Designing a minibinder against ribosomal protein uL22

The target is large ribosomal subunit protein uL22 from unclassified Candidatus Omnitrophota.

Target sequence: MEARAVTKYIRIAPRKMRLVINQVRFKPVKRALDTLARLNKKAARLVEKTLKSAEANAKDLKMDESRLFVRDIRADGGPSLKRYMSRSMGRADVILKRSTHLRVVLGEREVRVQAPESTKETKPSKAESPKSVKKPRVQRKAAGASK

Starting binder sequence: SPMEELIRRRVIAEGERVVKENEGKPAEEIYDKAMQVVEKLYDEYEDEEDRMLVYYYMNKYLLKYLLEKGPKDEAREEIIKTMKENIKTIEESQ

Modelled complex:
Amino acid sequence: MEARAVTKYIRIAPRKMRLVINQVRFKPVKRALDTLARLNKKAARLVEKTLKSAEANAKDLKMDESRLFVRDIRADGGPSLKRYMSRSMGRADVILKRSTHLRVVLGEREVRVQAPESTKETKPSKAESPKSVKKPRVQRKAAGASK
Amino acid sequence: SPMEELIRRRVIAEGERVVKENEGKPAEEIYDKAMQVVEKLYDEYEDEEDRMLVYYYMNKYLLKYLLEKGPKDEAREEIIKTMKENIKTIEESQ
Repeated sequence: MEARAVTKYIRIAPRKMRLVINQVRFKPVKRALDTLARLNKKAARLVEKTLKSAEANAKDLKMDESRLFVRDIRADGGPSLKRYMSRSMGRADVILKRSTHLRVVLGEREVRVQAPESTKETKPSKAESPKSVKKPRVQRKAAGASK
Repeated sequence: SPMEELIRRRVIAEGERVVKENEGKPAEEIYDKAMQVVEKLYDEYEDEEDRMLVYYYMNKYLLKYLLEKGPKDEAREEIIKTMKENIKTIEESQ
């Protein structure tokens, strides 16, 4: 299950947006929002807004907000706008002002089980050790592994 | 795993191509081009763990490249910091 949000026609070049989104990819949403809040960049505000929209959509879908993470985030190129540079070089030049379409996809990450001290025991002498005899060896498709 | 090794080799090869094709360009541009390749590779892998490995190995490759022989421009330090943080995030989630 996933929650999505898209913000189109952002007046920031895709490269500048990608520099921000590459700092939040795969992070838990709470960490991603903290990271964005520390960045003093207009691009970070737009990513933060879109991320919050996706988080709200996740809440509407009854997803567990404490397990949300940035599954995918992309800055695609949008339409460009022309701008004339003031005549600092003796003739008018056309400058393309790029725009961005930002897509955010949130997923739920499984709750990481805290490793109690007992589960850190690698004492294979436990009774469940015989399970290797019960478990079919089907996985060792042996074709590949037999080498 | 065989799939992990295949992904690692492919990502390194793509990273080497990005670096070669963008020789002489600023660190920021090389990083951006490499991340665009990561996004294209995402479309080829459906498994989330495989996608994470693509991102992980590209960040590791580029970090090594920028530390050893990449451009020494002003923006490289922020990019290095970003890649270190990205690598750490992935390793902590494993």

The site is rich in positive charge, with target R15, R18, R25, K27, R71 and R74 lying around the polar N22 and Q23 and the hydrophobic L19, F26 and F69. The 94-residue binder faces it with helices 2, 3 and 4. All structures and outcomes here are a model's predictions, with no experiment behind them.

Each design is compared with its parent, the best design so far. Mutations are always in the binder.

Problem: What does N86D, in helix 4, do to the starting design?

Solution: Predicted binding is greatly reduced. Binder N86 forms a hydrogen bond to the backbone of target N22, whereas with aspartate the model finds no reliable placement for the binder. An amide can donate a hydrogen bond and a carboxylate cannot, which may be the trouble.

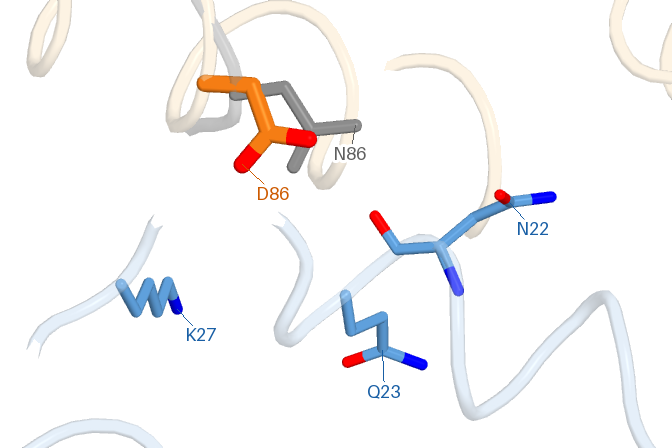
N86D overlaid on the parent's pose, with the old side chain gray, the new one orange, and target N22, Q23 and K27 blue. Only one of the repeated predictions is pictured each time, with dashes for its possible hydrogen bonds; only those that persist from model to model count as bonds in the text.

Problem: How does D32Y, in helix 2, fare?

Solution: It comes out far behind in the prediction. Binder D32 lies against target R15 and forms a salt bridge with R18, while the mutant has no dependable pose. Tyrosine is bulky and neutral, probably a poor match for two arginines.

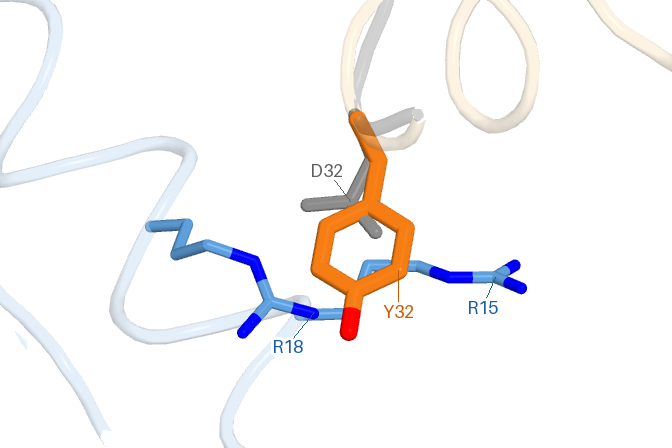
D32Y laid onto the parent's pose, beside target R15 and R18.

Problem: What follows from D32G+E48R, spanning helices 2 and 3?

Solution: By the model, this design is much less likely to bind, and its placement is uncertain. It removes the acids that paired with target R18 and R71, and puts a positive charge near the latter. Either change could be responsible, as could glycine's tendency to loosen a helix.

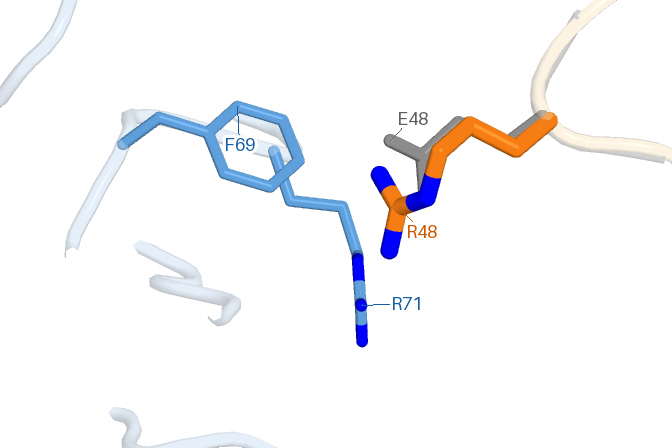
E48R superimposed on the parent's pose, near target F69 and R71.

Problem: What about E48V alone?

Solution: Predicted binding is greatly improved. Binder E48 touched target F69 and made a salt bridge with R71; valine simply rests against R71. The binder shifts, and its Y42 trades contact with target D72 for R25. Arginine has a hydrocarbon stem as well as a charged tip, and a small nonpolar partner may fit this spot better than an acid. This design becomes the parent.

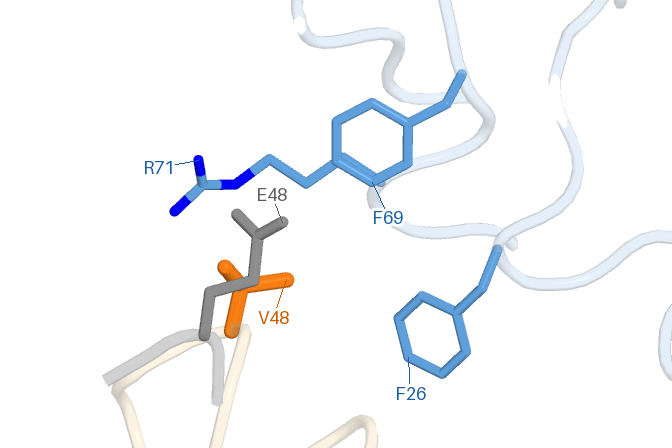
E48V with target F26, F69 and R71.

Problem: Does Y31I, in helix 2, change the prediction?

Solution: The design falls far behind. In the parent, binder Y31 leans on target L19 and N22. Isoleucine makes no lasting contact, and binder Y42 also loses target F26. The shorter, branched side chain apparently cannot span the gap that the ring filled.

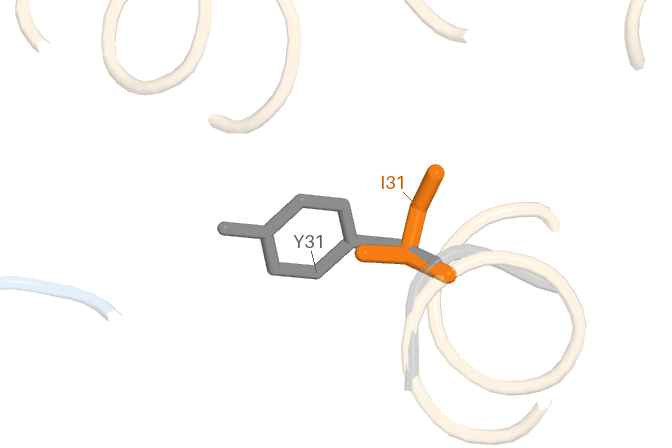
Y31I with the parent laid onto the new pose and no target residue near enough to draw.

Problem: Where does Q36Y, farther along the same helix, leave the design?

Solution: It is less likely to bind, by the model. Binder Q36 lies against target R18, but tyrosine finds no steady partner. The pose moves, separating binder Y42 from target R25. A flexible glutamine may settle alongside the arginine more easily than a rigid ring.

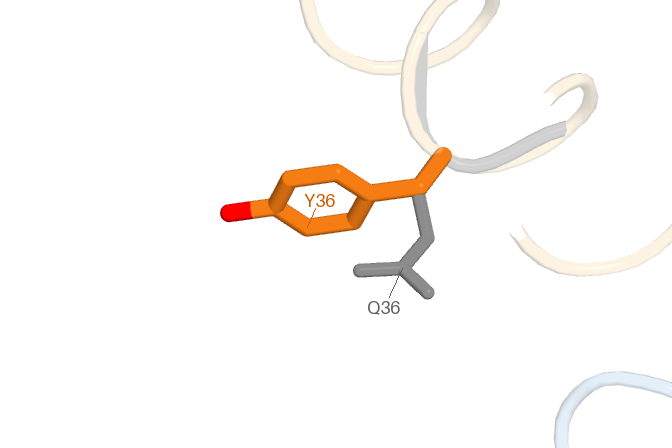
Q36Y with the parent overlaid on the new pose and no target residue within drawing range.

Problem: What happens with N86Y?

Solution: Predicted binding drops sharply. The tyrosine reaches target F26, but the hydrogen bonds from binder N86 and Y55 to the backbone of target N22 both disappear. New contacts elsewhere, including a hydrogen bond from binder Y42 to the backbone of target R71 and a salt bridge from binder E78 to target K41, do not compensate. Together with N86D, this suggests that the position suits a small, neutral hydrogen-bond donor.

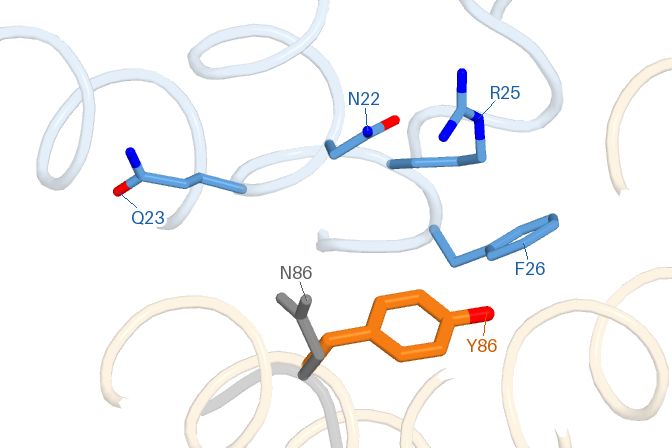
N86Y among target N22, Q23, R25 and F26.

Problem: How does T82I, in helix 4, compare with the parent?

Solution: It comes out ahead in the prediction. Threonine and isoleucine both sit against target Q23, and binder Y42 loses its contact with target R25, so the contacts alone do not explain the gain. Isoleucine may cover the glutamine's nonpolar stem better, or favor the helix. T82I is carried forward alongside E48V.

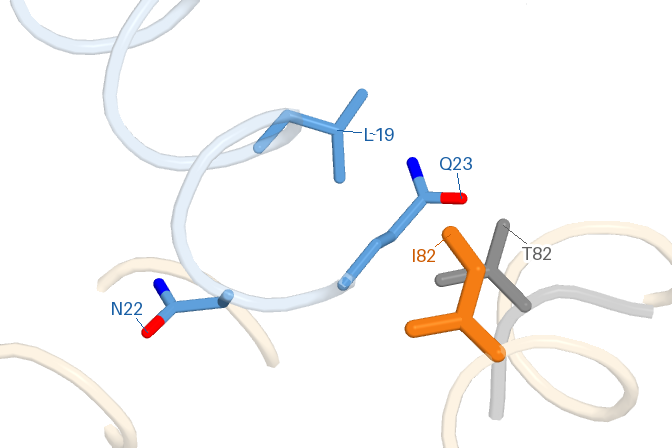
T82I with target L19, N22 and Q23.

Problem: What is the effect of two conservative mutations, Y42F+E85D?

Solution: Predicted binding is improved. Binder Y42 touched target F26, and phenylalanine, lacking the hydroxyl, touches both R25 and F26. The shorter acid at binder position 85 keeps the salt bridge to target K27. As the pose shifts, binder T89 gains contact with target F26 and a hydrogen bond to K27, while binder E29 and S93 lose interactions with target R15 and R109, respectively. A closer fit around target F26 is a plausible reason, though neither mutation can be credited alone. Both join the parent.

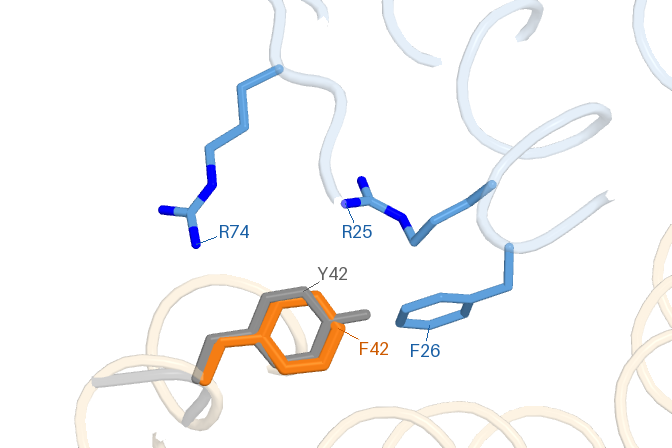
Y42F with the parent laid onto the new pose, beside target R25, F26 and R74.

Problem: What does the loop mutation D47S do?

Solution: Predicted binding is essentially unchanged. Neither aspartate nor serine holds a contact with the target here. The hydrogen bond from binder T89 to target K27 is lost at no evident cost, and the parent is retained.

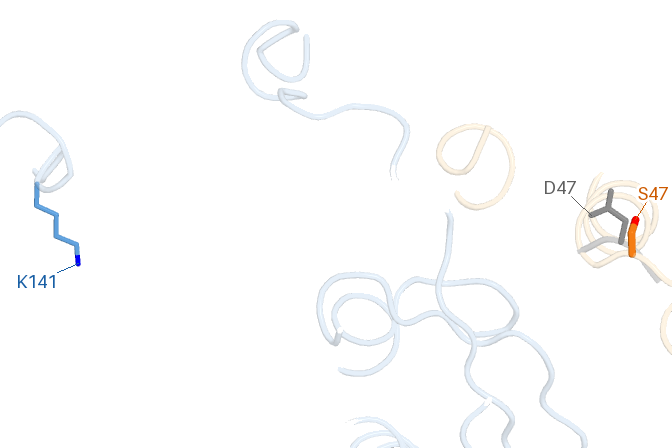
D47S with target K141.

Problem: How does the model respond to a larger ring, F42W?

Solution: The design comes out about level with the parent. Tryptophan lies against target R25 and F26 just as phenylalanine does, so there seems to be room for extra bulk but no reward for it. Binder F42 stays.

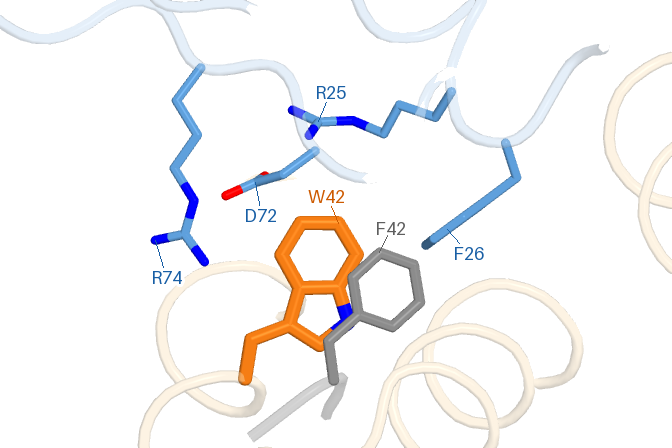
F42W near target R25, F26, D72 and R74.

Problem: What comes of introducing two charges with Y31R+I90E?

Solution: The model makes binding far less likely. Binder Y31 rested on target N22, and binder I90 on target F26. The new arginine only grazes target L19, N22 and Q23, and the glutamate scarcely reaches F26. In the shifted pose, binder D85 and T89 engage the target's R31, but binder E28 loses its salt bridge to target R15. Charged groups probably replace the original packing poorly, although the two effects cannot be separated.

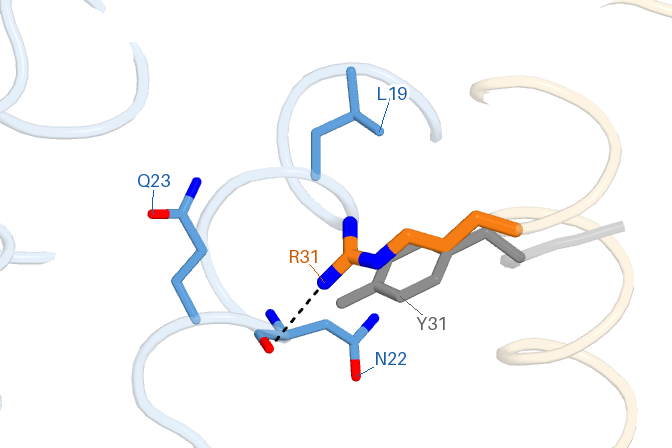
Y31R with target L19, N22 and Q23.

Problem: Where does M35L+D43Y, both in helix 2, land?

Solution: It roughly ties with the parent in the prediction. Leucine keeps methionine's contact with target N22 and adds R18. Binder D43 only brushed target R74, whereas tyrosine hydrogen-bonds to target D76. The binder moves, so that its E39 gains a hydrogen bond to target N22 while its Y31 and N86 lose their interactions with that residue. Gains and losses may cancel, and neither mutation is kept.

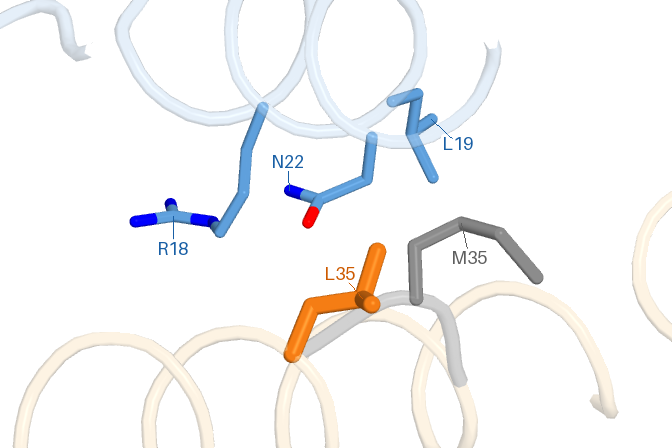
M35L beside target R18, L19 and N22.

Problem: Does lengthening an acid with D43E matter?

Solution: Predicted binding stays about the same. Although the pose shifts, glutamate has only the same glancing contact with target R74 that aspartate had. This position appears peripheral, and the parent stands.

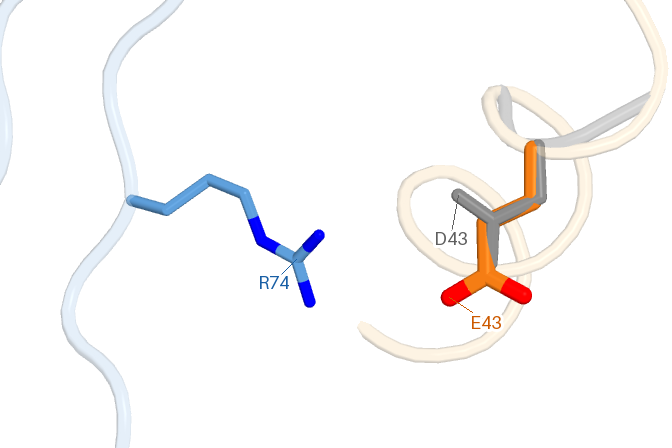
D43E and target R74, with the parent overlaid on the new pose.

Problem: How does E39F+I82K, across helices 2 and 4, turn out?

Solution: It trails far behind in the prediction, with no trustworthy pose. In the parent, binder E39 forms a salt bridge with target R25, and binder I82 sits against target Q23. Removing an acid and adding a lysine both make the binder more positive, which probably suits this basic site badly, but either mutation might dominate.

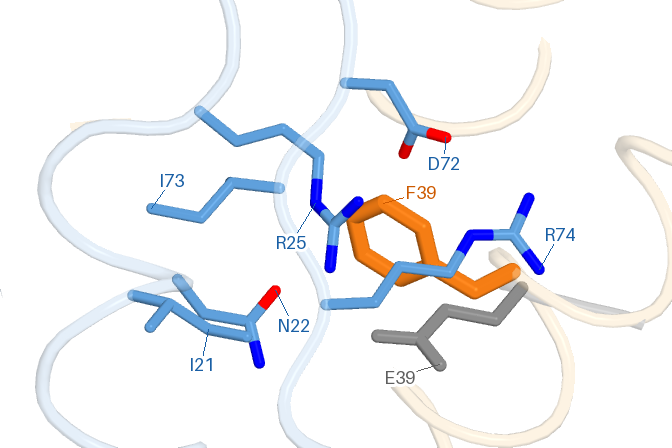
E39F laid onto the parent's pose, with target residues including N22, R25 and R74.

Problem: What is the result of D32H+E44P, in helix 2?

Solution: There is a large reduction in predicted binding. Histidine touches and hydrogen-bonds to target R15, but the aspartate's salt bridge to target R18 is gone and the pose shifts. Binder position 44 has no stable target contact before or after, though proline could distort the helix. All three designs lacking binder D32 fare badly, which points to a need for its charge, although only D32Y tests the position alone.

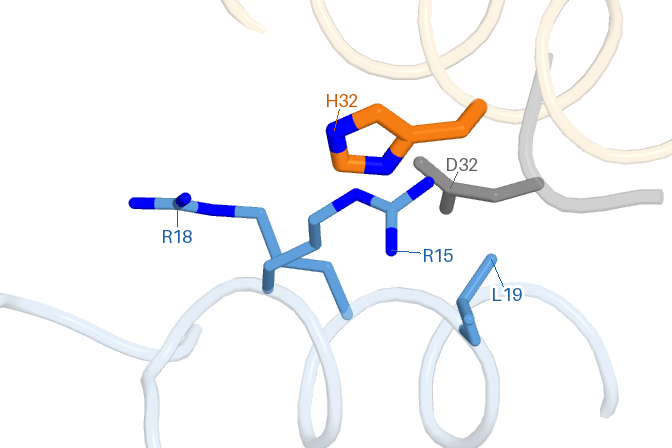
D32H with target R15, R18 and L19.

Problem: What does Y55L, in helix 3, bring?

Solution: This design is much less likely to bind, by the model. Binder Y55 lies against target R25 and F26 and hydrogen-bonds to the backbone of N22. Leucine keeps only the F26 contact, and in the altered pose binder M52 leaves target F69 and binder I90 leaves target F26. Tyrosine's combination of a broad ring and a hydroxyl seems to hold this region in place.

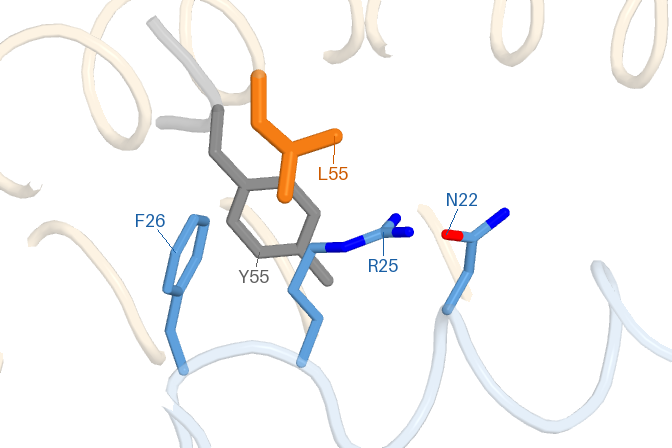
Y55L beside target N22, R25 and F26.

Problem: How does Y45Q+S93T, in a loop and helix 4, compare?

Solution: The prediction hardly moves. Binder position 45 makes no persistent contact with either side chain. Binder S93 skimmed target R109, while threonine rests against it and forms a hydrogen bond through its own backbone. Meanwhile binder E28 loses target L19, and binder T89 its hydrogen bond to target K27, perhaps offsetting the gain. The parent is kept.

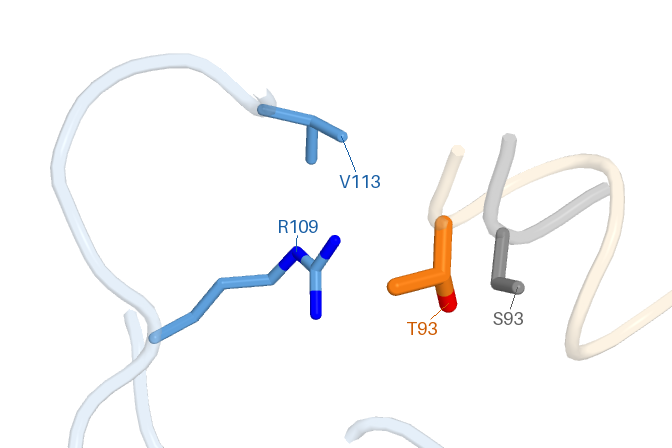
S93T with target R109 and V113.

The best design overall is Y42F+E48V+T82I+E85D, which comes out far ahead of the start in the prediction and has a confidently modelled interface.

Final binder sequence: SPMEELIRRRVIAEGERVVKENEGKPAEEIYDKAMQVVEKLFDEYEDVEDRMLVYYYMNKYLLKYLLEKGPKDEAREEIIKIMKDNIKTIEESQ

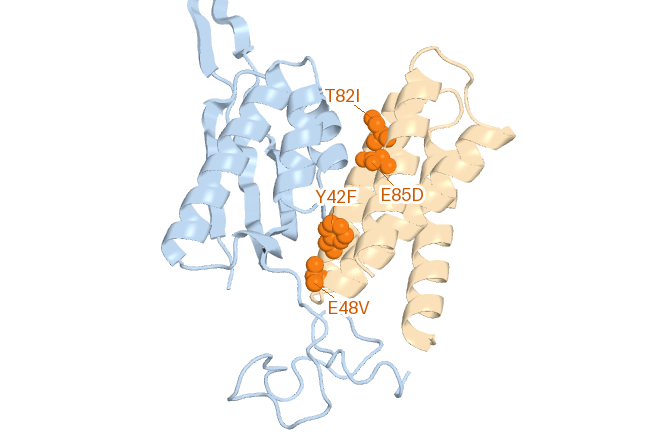
The final complex, with the target pale blue, the binder pale orange, and side chains that differ from the start as orange spheres.

The predictions favor a binder that surrounds target N22 and F26 with well-fitted neutral side chains. Binder Y55 and N86 hydrogen-bond to the backbone of target N22, while binder Y31 and M35 pack against that residue. Target F26 is covered by an aromatic ring at binder position 42, together with binder M52, Y55, T89 and I90. Branched nonpolar residues are preferred at binder position 48, against target F69 and R71, and at position 82, against target Q23.

Around this center, the predictions favor acids that meet particular positive charges: binder E28 with target R15, D32 with R18, E39 with R25, and D85 with K27. Support is strongest for binder D32, whose neighbor Q36 also lies against target R18. Not every salt bridge is worth keeping, as E48V shows, and binder positions 43, 45, 47 and 93 tolerate the substitutions tried. The changes to avoid, by the model, are removing the acid at 32, replacing the tyrosines at 31 or 55 with shorter aliphatic residues, putting a ring at 36 or 86, and making 86 acidic. Charges at the packing positions 31, 82 and 90 also look unfavorable, though that evidence comes only from paired mutations.